# Side-chain swaps in an antibody Fv modelled against acyl carrier protein

The starting design was an antibody Fv set against the helices and an adjoining loop of an acyl carrier protein from Pseudomonadota. All structures and binding effects described here were computed, and none was measured.

Target sequence: MSHDTQDLEQEILDVLFERLSKFPVKSGALTAETSLVADMSLDSVNMMELLMEVEDTFDVSFPLNMMANVDTVQNLADQIKLLVEKKS

Starting design: VH: DVQLQESGPSLVKPSQTLSLTCSVTGDTLFLYYWSWIRKFPGNRLEYMGFVSKKGKTGYNPSLKSRISITRDTSKNQYYLDLNSVTTEDTATYYCANMLSGYWGQGTLVTVSA VL: DIVLTQSPATLSVTPGNSVSLSCRASQSVNSALHWYQQKSHESPRLLIKYLAIRASGIPSRFSGSGSGTDFTLSINSVETEDFGMYFCQQGGSSHSTFGGGTKLEIK

Predicted starting complex, target first:
């Protein structure tokens, strides 16, 4: 198994956690399983700002249609990982 | 196996600029934010600021007029410049990647006449 | 200015016993609260990030909890290698502060 794949996932999660840590979580701690809408009540502006920061950080373009597959922090990390891996 | 190493002078005179280098080895593909932290005598830690891989910076407001953090990505090096130092800037200086928990070993810088 | 107040300043414990270290913030820090260990002659070591997420390689005897302004680092069954300084930190990459630390020492 390549350590690069596990390292990339953790780096993406760390960036997402840093950006999301500014928002209250309705119950429990912020984790990879936290729902962006249900648990954190992020509105469309917060989501767009988050995506813009992700795009800048990882030098990717995040297609909005990929948000259809995103509920949790982990789901978003998975989509970002796919985009980063395509660049290489 | 990422390693960070601080280097620079161990003694700086008041009013001068303290300049330190953080040299990074190992796989840094996933490491984006690079920070400087210092520990004063008496074990007080102070976050100084960061520079991102793309050059975005953020500084502790208490240092904002005196601090500059820059990088050279081709050398995998990150730099701290602290202007107009006084004896109160005597501390052990660390570079770190805060998101991954990698820290340099630290370098003691003494500011004295 | 967010102030982090750690208590107690020193905590003496016999190995094998469990301890809790307190960190209180002057205002809410949401999930942006982290814990570090620093042993003598070593650099800080990240233990817990974002309230409760253990950093890579950190043993499960370390756990974090809390919310709002009141946070706890718990160490179940303290081992001899755990003695040293513990710091809480709030914030992220751009504006951050550290607590004053708790020294964990052998009883």
């Amino acid at each position: 198994m390549s350590h690069d794949t596990q390292d990339l996932e953790q780096e993406i999660l760390d960036v997402l956690f840093e950006r999301l840590s500014k928002f209250p979580v309705k119950s429990g701690a912020l984790t990879a399983e936290t729902s962006l809408v249900a648990d954190m009540s992020l509105d469309s502006v917060n989501m767009m700002e988050l995506l813009m920061e992700v795009e800048d950080t990882f030098d990717v373009s995040f297609p909005l249609n990929m948000m259809a597959n995103v509920d949790t922090v982990q789901n978003l990390a998975d989509q970002i990982k796919l985009l980063v891996e395509k660049k290489s | 196996d990422v390693q960070l190493q601080e280097s620079g002078p161990s003694l700086v005179k008041p009013s001068q600029t303290l300049s330190l280098t953080c040299s990074v080895t190992g796989d840094t593909l996933f490491l984006y934010y690079w920070s400087w932290i210092r520990k004063f005598p008496g074990n007080r830690l102070e976050y100084m600021g960061f520079v991102s891989k793309k050059g975005k910076t953020g500084y502790n407001p208490s240092l904002k007029s005196r601090i500059s953090i820059t990088r050279d990505t081709s050398k995998n090096q990150y730099y701290l410049d602290l202007n107009s130092v006084t004896t109160e800037d005597t501390a052990t200086y660390y570079c770190a990647n805060m998101l991954s928990g990698y820290w340099g070993q630290g370098t003691l810088v003494t500011v004295s006449a | 200015d967010i102030v982090l107040t750690q208590s107690p300043a020193t905590l003496s414990v016999t190995p094998g016993n469990s301890v809790s270290l307190s960190c209180r913030a002057s205002q809410s820090v949401n999930s942006a609260l982290h814990w570090y260990q620093q042993k003598s002659h070593e650099s800080p070591r990240l233990l817990i990030k974002y309230l409760a997420i253990r950093a890579s390689g950190i043993p499960s005897r370390f756990s974090g909890s809390g919310s709002g302004t009141d946070f706890t680092l718990s160490i179940n069954s303290v081992e001899t290698e755990d003695f040293g300084m513990y710091f809480c930190q709030q914030g992220g990459s751009s504006h951050s502060t550290f607590g004053g630390g708790t020294k964990l020492e052998i009883k």

Numbering runs sequentially along each chain. Antibody residues are marked heavy or light, and all others belong to the target.

The light chain covered target F17 to P24 through light N30, S31, A32, Y50, I53 and S93, while framework residue light K49 formed a salt bridge with D14. Heavy F30 lay against target L8 and E11, heavy Y32 against T57 and heavy L99 against E18. Heavy Y33 hydrogen-bonded to R19, and heavy K54 paired with D59. This design was the first lead, and each candidate was made from the current lead and compared with it.

## 1. Heavy F30H and light I53F

Heavy F30, in CDR-H1, rested on target L8 and E11, and light I53, in CDR-L2, on F17. Swapping them for histidine and phenylalanine was computed to be strongly unfavorable, and the lead was kept. The candidate could not be placed reliably. Histidine may have been too polar for L8, or phenylalanine too bulky beside F17, but the effects were not separated.

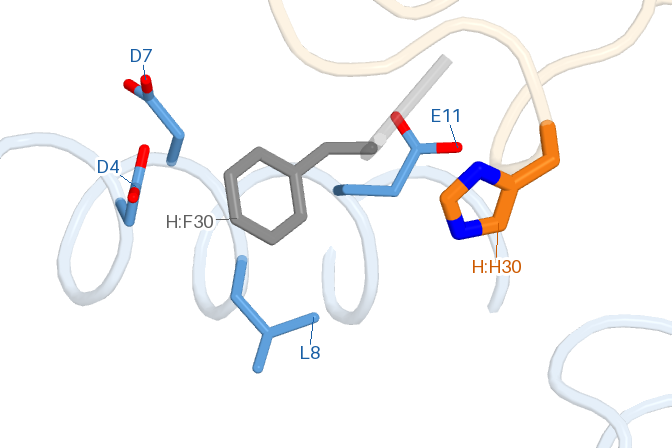
Heavy F30H near target L8 and E11, with the old side chain gray, the new one orange and target residues blue. These views use one predicted model apiece and draw its polar contacts as dashes; the text goes by what most predictions agree on, which may be fewer bonds.

## 2. Light N30G

Light N30, in CDR-L1, lay along target K22, F23 and P24 and hydrogen-bonded to the K22 backbone. With glycine there, predicted binding was far weaker, and the swap was dropped. No dependable pose emerged. Removing the side chain probably cost the packing against this target loop and may also have loosened CDR-L1.

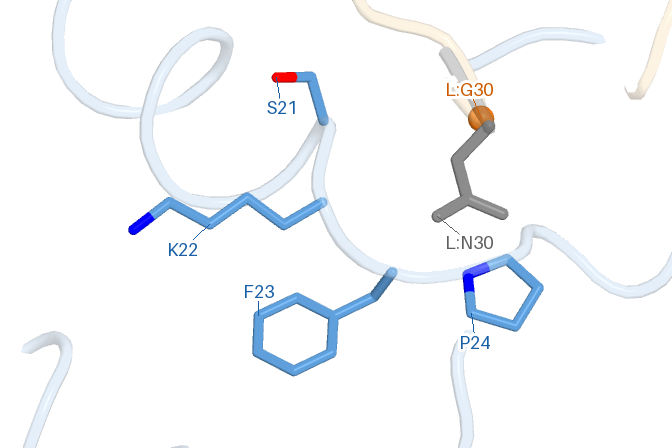
Light N30G beside target K22, F23 and P24.

## 3. Heavy D27E and light N30E

Glutamate replaced both heavy D27, a CDR-H1 residue that grazed target H3, and light N30 at the K22–P24 loop. Predicted binding was essentially unchanged, so the lead stood. Heavy E27 found no lasting contact, while light E30 kept the loop packing without the hydrogen bond. That bond therefore seemed dispensable here, although the heavy swap could have masked a cost.

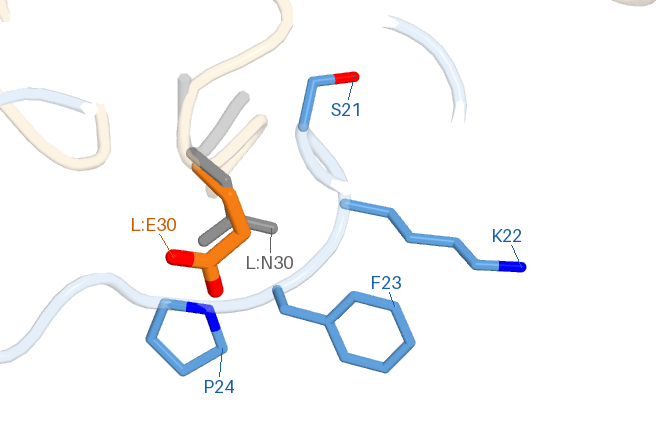
Light N30E alongside target S21 to P24.

## 4. Heavy Y32H and light S93N

Heavy Y32, in CDR-H1, leaned on target T57, and light S93, in CDR-L3, hydrogen-bonded to E18. The histidine and asparagine swaps were computed to be neutral together and were not retained. Heavy H32 kept the T57 contact and added a hydrogen bond to its backbone, and heavy K54 gained a salt bridge with D56. Light N93 only brushed E18, so gains and losses may have cancelled.

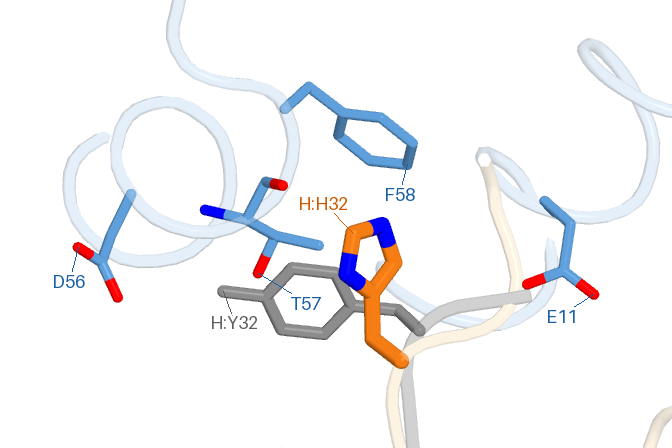
Heavy Y32H near target D56, T57 and F58.

## 5. Heavy L99H and light A32Y

This candidate changed heavy L99, in CDR-H3 against target E18, and light A32, in CDR-L1 against S21. Predicted binding became much weaker, leaving the lead in place. No trustworthy arrangement was found. A tyrosine could plausibly have crowded the space that alanine occupied, though the histidine may have contributed.

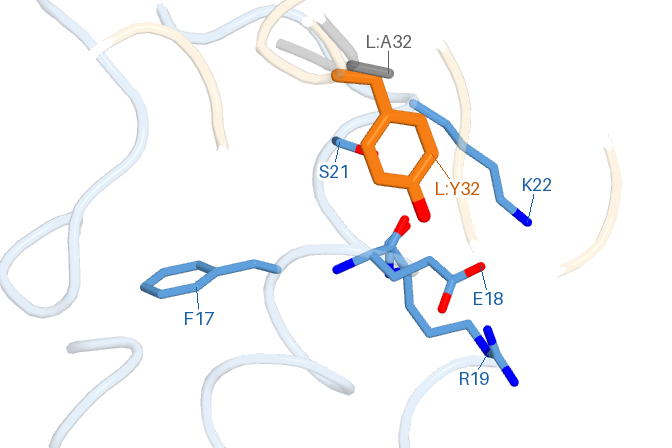
Light A32Y facing target E18, S21 and K22.

## 6. Heavy F30Y and heavy Y32V

Heavy F30, on target L8 and E11, gained a hydroxyl, while heavy Y32, on T57, shrank to valine. The pair was computed to be favorable, and this candidate became the current lead.

Heavy Y30 nestled against target L8, F58 and V84, and its backbone hydrogen-bonded to E11, which heavy L31 now also touched. Heavy V32 had no steady partner, and heavy K54 lost its salt bridge with D59. Fuller contact between the ring and a hydrophobic patch was a likely benefit, but either swap could have enabled it.

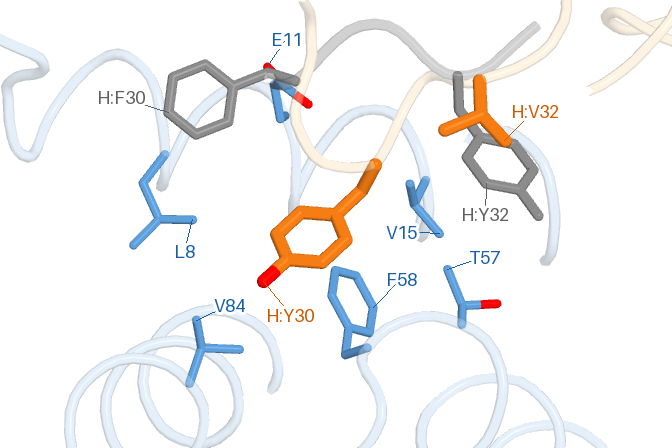
Heavy F30Y and Y32V with target L8, E11, T57, F58 and V84.

## 7. Light G92Y

Light G92, in CDR-L3, made only marginal contact with target E18. Tyrosine in its place gave stronger predicted binding and was carried into the current lead.

Light Y92 lay against target K22 and hydrogen-bonded to it through its own backbone. Heavy L99 also reached D14, while light S93 lost its hydrogen bonds to E18. An aromatic ring suits the long aliphatic part of a lysine, and this added packing probably helped outweigh the lost bonds.

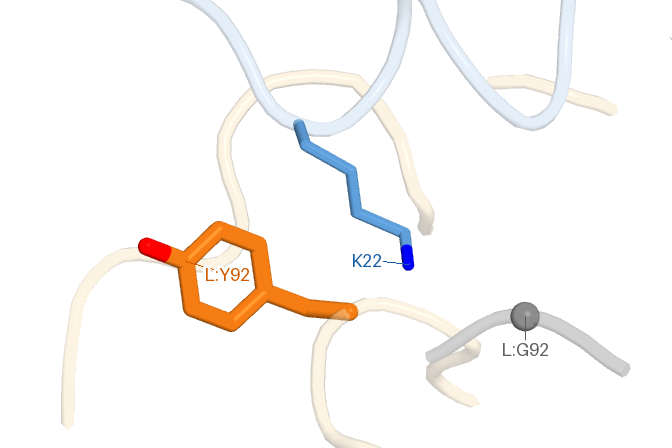
Light G92Y beside target K22.

## 8. Heavy D27Y and light S31A

Heavy D27 now skimmed target E11. Light S31, in CDR-L1, touched S21 and L30 and shared a backbone-to-backbone hydrogen bond with S21. Their swaps to tyrosine and alanine were computed to be unfavorable, and neither was kept.

Heavy Y27 met target H3, and heavy Y33 regained a hydrogen bond to R19. Light A31 preserved the backbone bond but lost the packing, suggesting that the serine hydroxyl helped fill this site. A cost from the tyrosine could not be excluded.

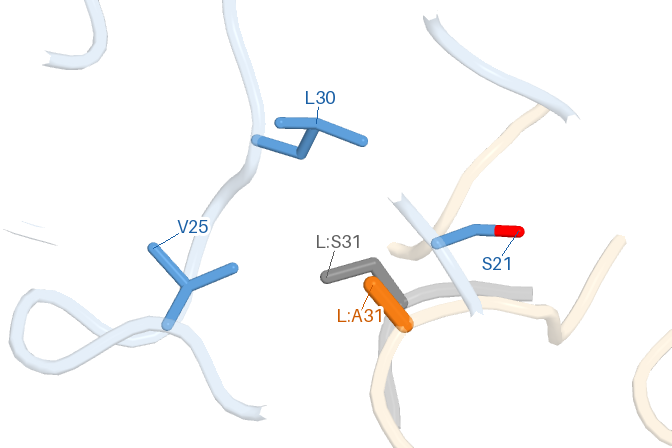
Light S31A near target S21, V25 and L30.

## 9. Heavy D27L and heavy L99F

Leucine replaced heavy D27, at the fringe of target E11, and phenylalanine replaced heavy L99, which lay over D14 and E18. Predicted binding hardly moved, and the current lead remained. Heavy L27 touched D4, and heavy F99 kept the same partners as leucine. Extra hydrophobic bulk apparently offered little against these acidic residues.

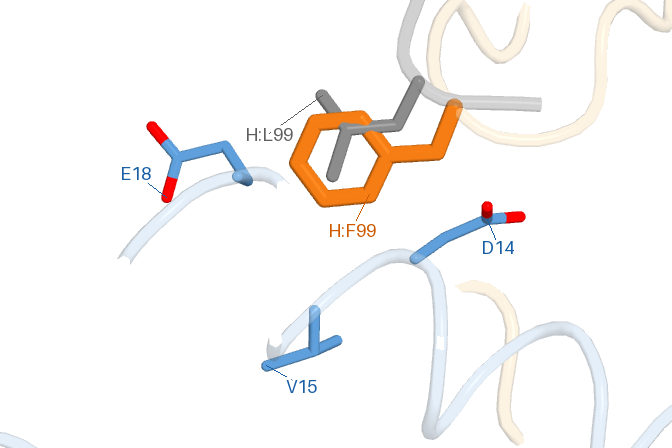
Heavy L99F over target D14, V15 and E18.

## 10. Light Y50R

Light Y50, in CDR-L2, spanned target F17, E18 and S21 on one helix face. Arginine there was computed to be highly unfavorable and was set aside. The complex had no convincing pose. Despite the nearby acids, a flexible cation was probably a poor substitute for a broad ring beside F17.

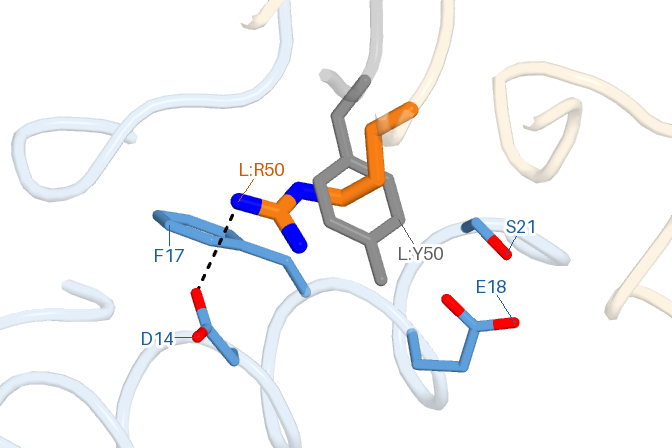
Light Y50R against target D14, F17, E18 and S21.

## 11. Light S31I and light Y92S

Light S31, bonded to target S21 and touching L30, became isoleucine, and light Y92, on K22, became serine. The current lead was kept, as predicted binding was much weaker. The candidate's position on the target was uncertain. Serine removed the ring that had proved favorable at light 92, and branched isoleucine may also have obstructed the close backbone approach to S21.

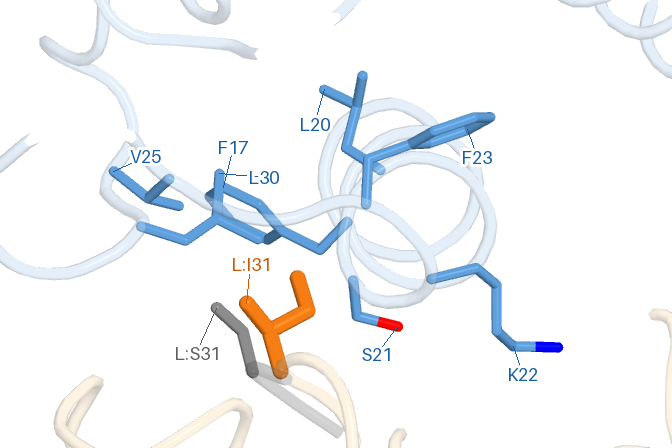
Light S31I among target S21, F23, V25 and L30.

## 12. Light N30D

Light N30, packed along target K22 to P24 and bonded to the K22 backbone, was swapped for the similarly shaped aspartate. Predicted binding was weaker, so asparagine stayed.

Light D30 kept the packing but lost the hydrogen bond, while light A32 gained a backbone bond with target S21. Aspartate cannot donate to a backbone carbonyl, which may have mattered. Glutamate had also lost the bond without a net penalty, however, perhaps because its longer chain held the charge farther from the loop.

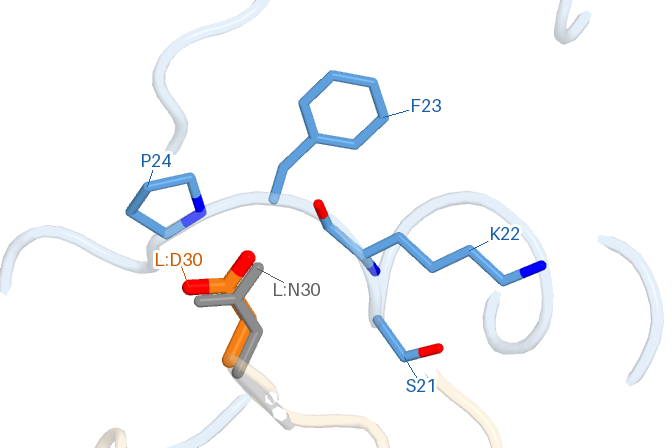
Light N30D next to target K22, F23 and P24.

## 13. Heavy S100R and light A55S

Heavy S100, in CDR-H3, scarcely reached target D14, and light A55, in CDR-L2, had no steady target contact. Swapping them for arginine and serine was computed to be favorable, and both entered the current lead.

Heavy R100 extended across target Q10, E11 and D14 and formed a salt bridge with D14, while light S55 remained out of contact. A long cation suits this acidic helix face, making arginine the likelier cause, although it was not tested alone.

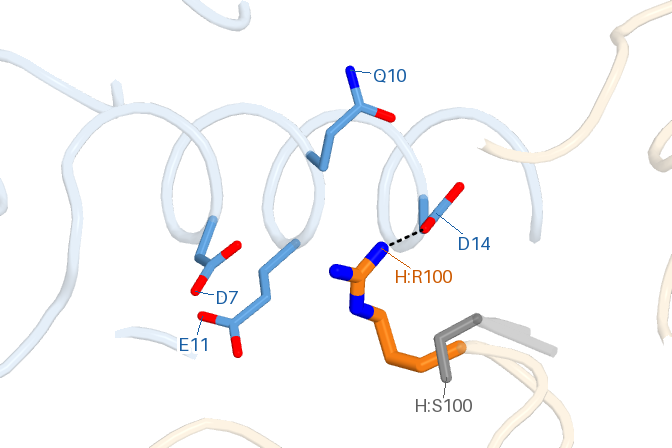
Heavy S100R with target Q10, E11 and D14.

## 14. Light A32R

Light A32, resting against target S21, was swapped for arginine. Predicted binding fell sharply, and alanine was retained. No reliable pose was obtained. Together with the earlier tyrosine candidate, this suggested that the site had little room for a large side chain.

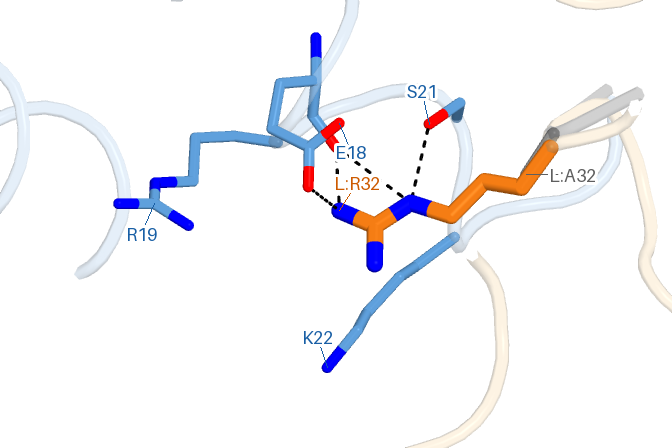
Light A32R near target E18, R19, S21 and K22.

## 15. Heavy R100T and light Y50N

Threonine replaced heavy R100, which lay along target Q10, E11 and D14, and asparagine replaced light Y50, which covered F17, E18 and S21. The combination was computed to be strongly unfavorable, and the current lead stood.

Heavy T100 lost the salt bridge and only grazed D14. Light N50 still touched F17 and hydrogen-bonded to S21 but no longer reached E18, and light S31 lost contact with L30. Both shorter side chains covered less of the helix, and either could have caused the decline.

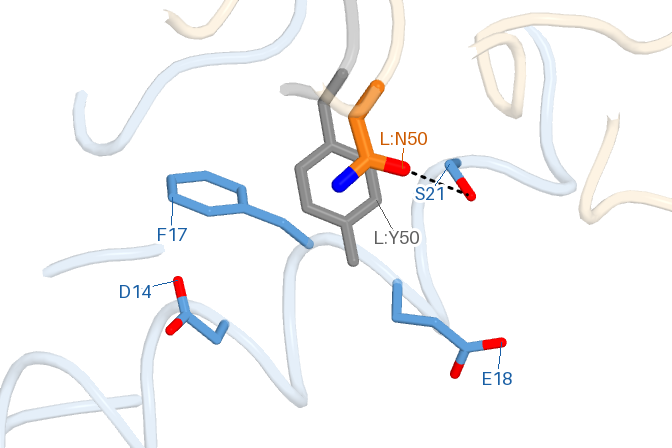
Light Y50N facing target F17, E18 and S21.

## The resulting design

Candidate 13 was the best overall, carrying heavy F30Y, Y32V and S100R with light A55S and G92Y. Its predicted binding was far stronger than that of the starting design, and its interface was modelled with confidence.

Final design: VH: DVQLQESGPSLVKPSQTLSLTCSVTGDTLYLVYWSWIRKFPGNRLEYMGFVSKKGKTGYNPSLKSRISITRDTSKNQYYLDLNSVTTEDTATYYCANMLRGYWGQGTLVTVSA VL: DIVLTQSPATLSVTPGNSVSLSCRASQSVNSALHWYQQKSHESPRLLIKYLAIRSSGIPSRFSGSGSGTDFTLSINSVETEDFGMYFCQQGYSSHSTFGGGTKLEIK

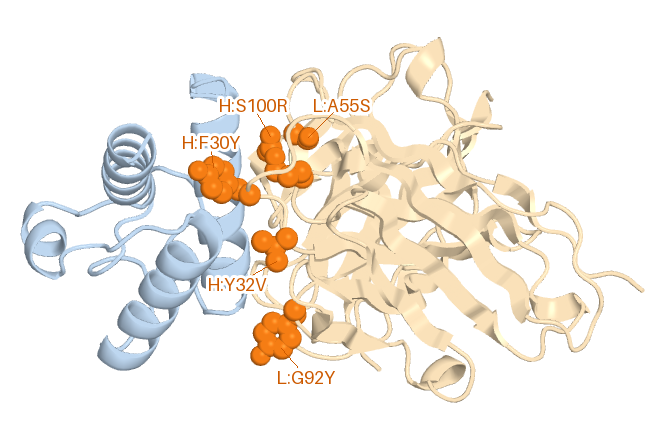
The final complex, with the target pale blue, the antibody pale orange and side chains that differ from the start shown as orange spheres.

## What the target asks of a binder

The predictions favored aromatic rings at heavy 30, against target H3, L8, F58 and V84; at light 50, across F17, E18 and S21; and at light 92, against K22. They also favored positive charge toward the acidic surface, with heavy R100 and light K49 pairing with D14 and heavy K54 with D56, though the lysines were never varied.

Around target S21 and the following loop, the modelled fit was best served by compact residues: asparagine at light 30, serine at light 31 and alanine at light 32. Hydrophobic side chains completed the interface, with light I53 on F17 and heavy L99, or apparently phenylalanine, over D14, V15 and E18. Heavy D27 hydrogen-bonded to H3 in the final model, but no candidate that varied it improved predicted binding.

The clearest things to avoid, by these predictions, were glycine or aspartate at light 30, bulk at light 32 and loss of the ring at light 50. Evidence against histidine at heavy 30 or 99, phenylalanine at light 53 and alanine or isoleucine at light 31 was less certain, since each was tried only alongside another swap.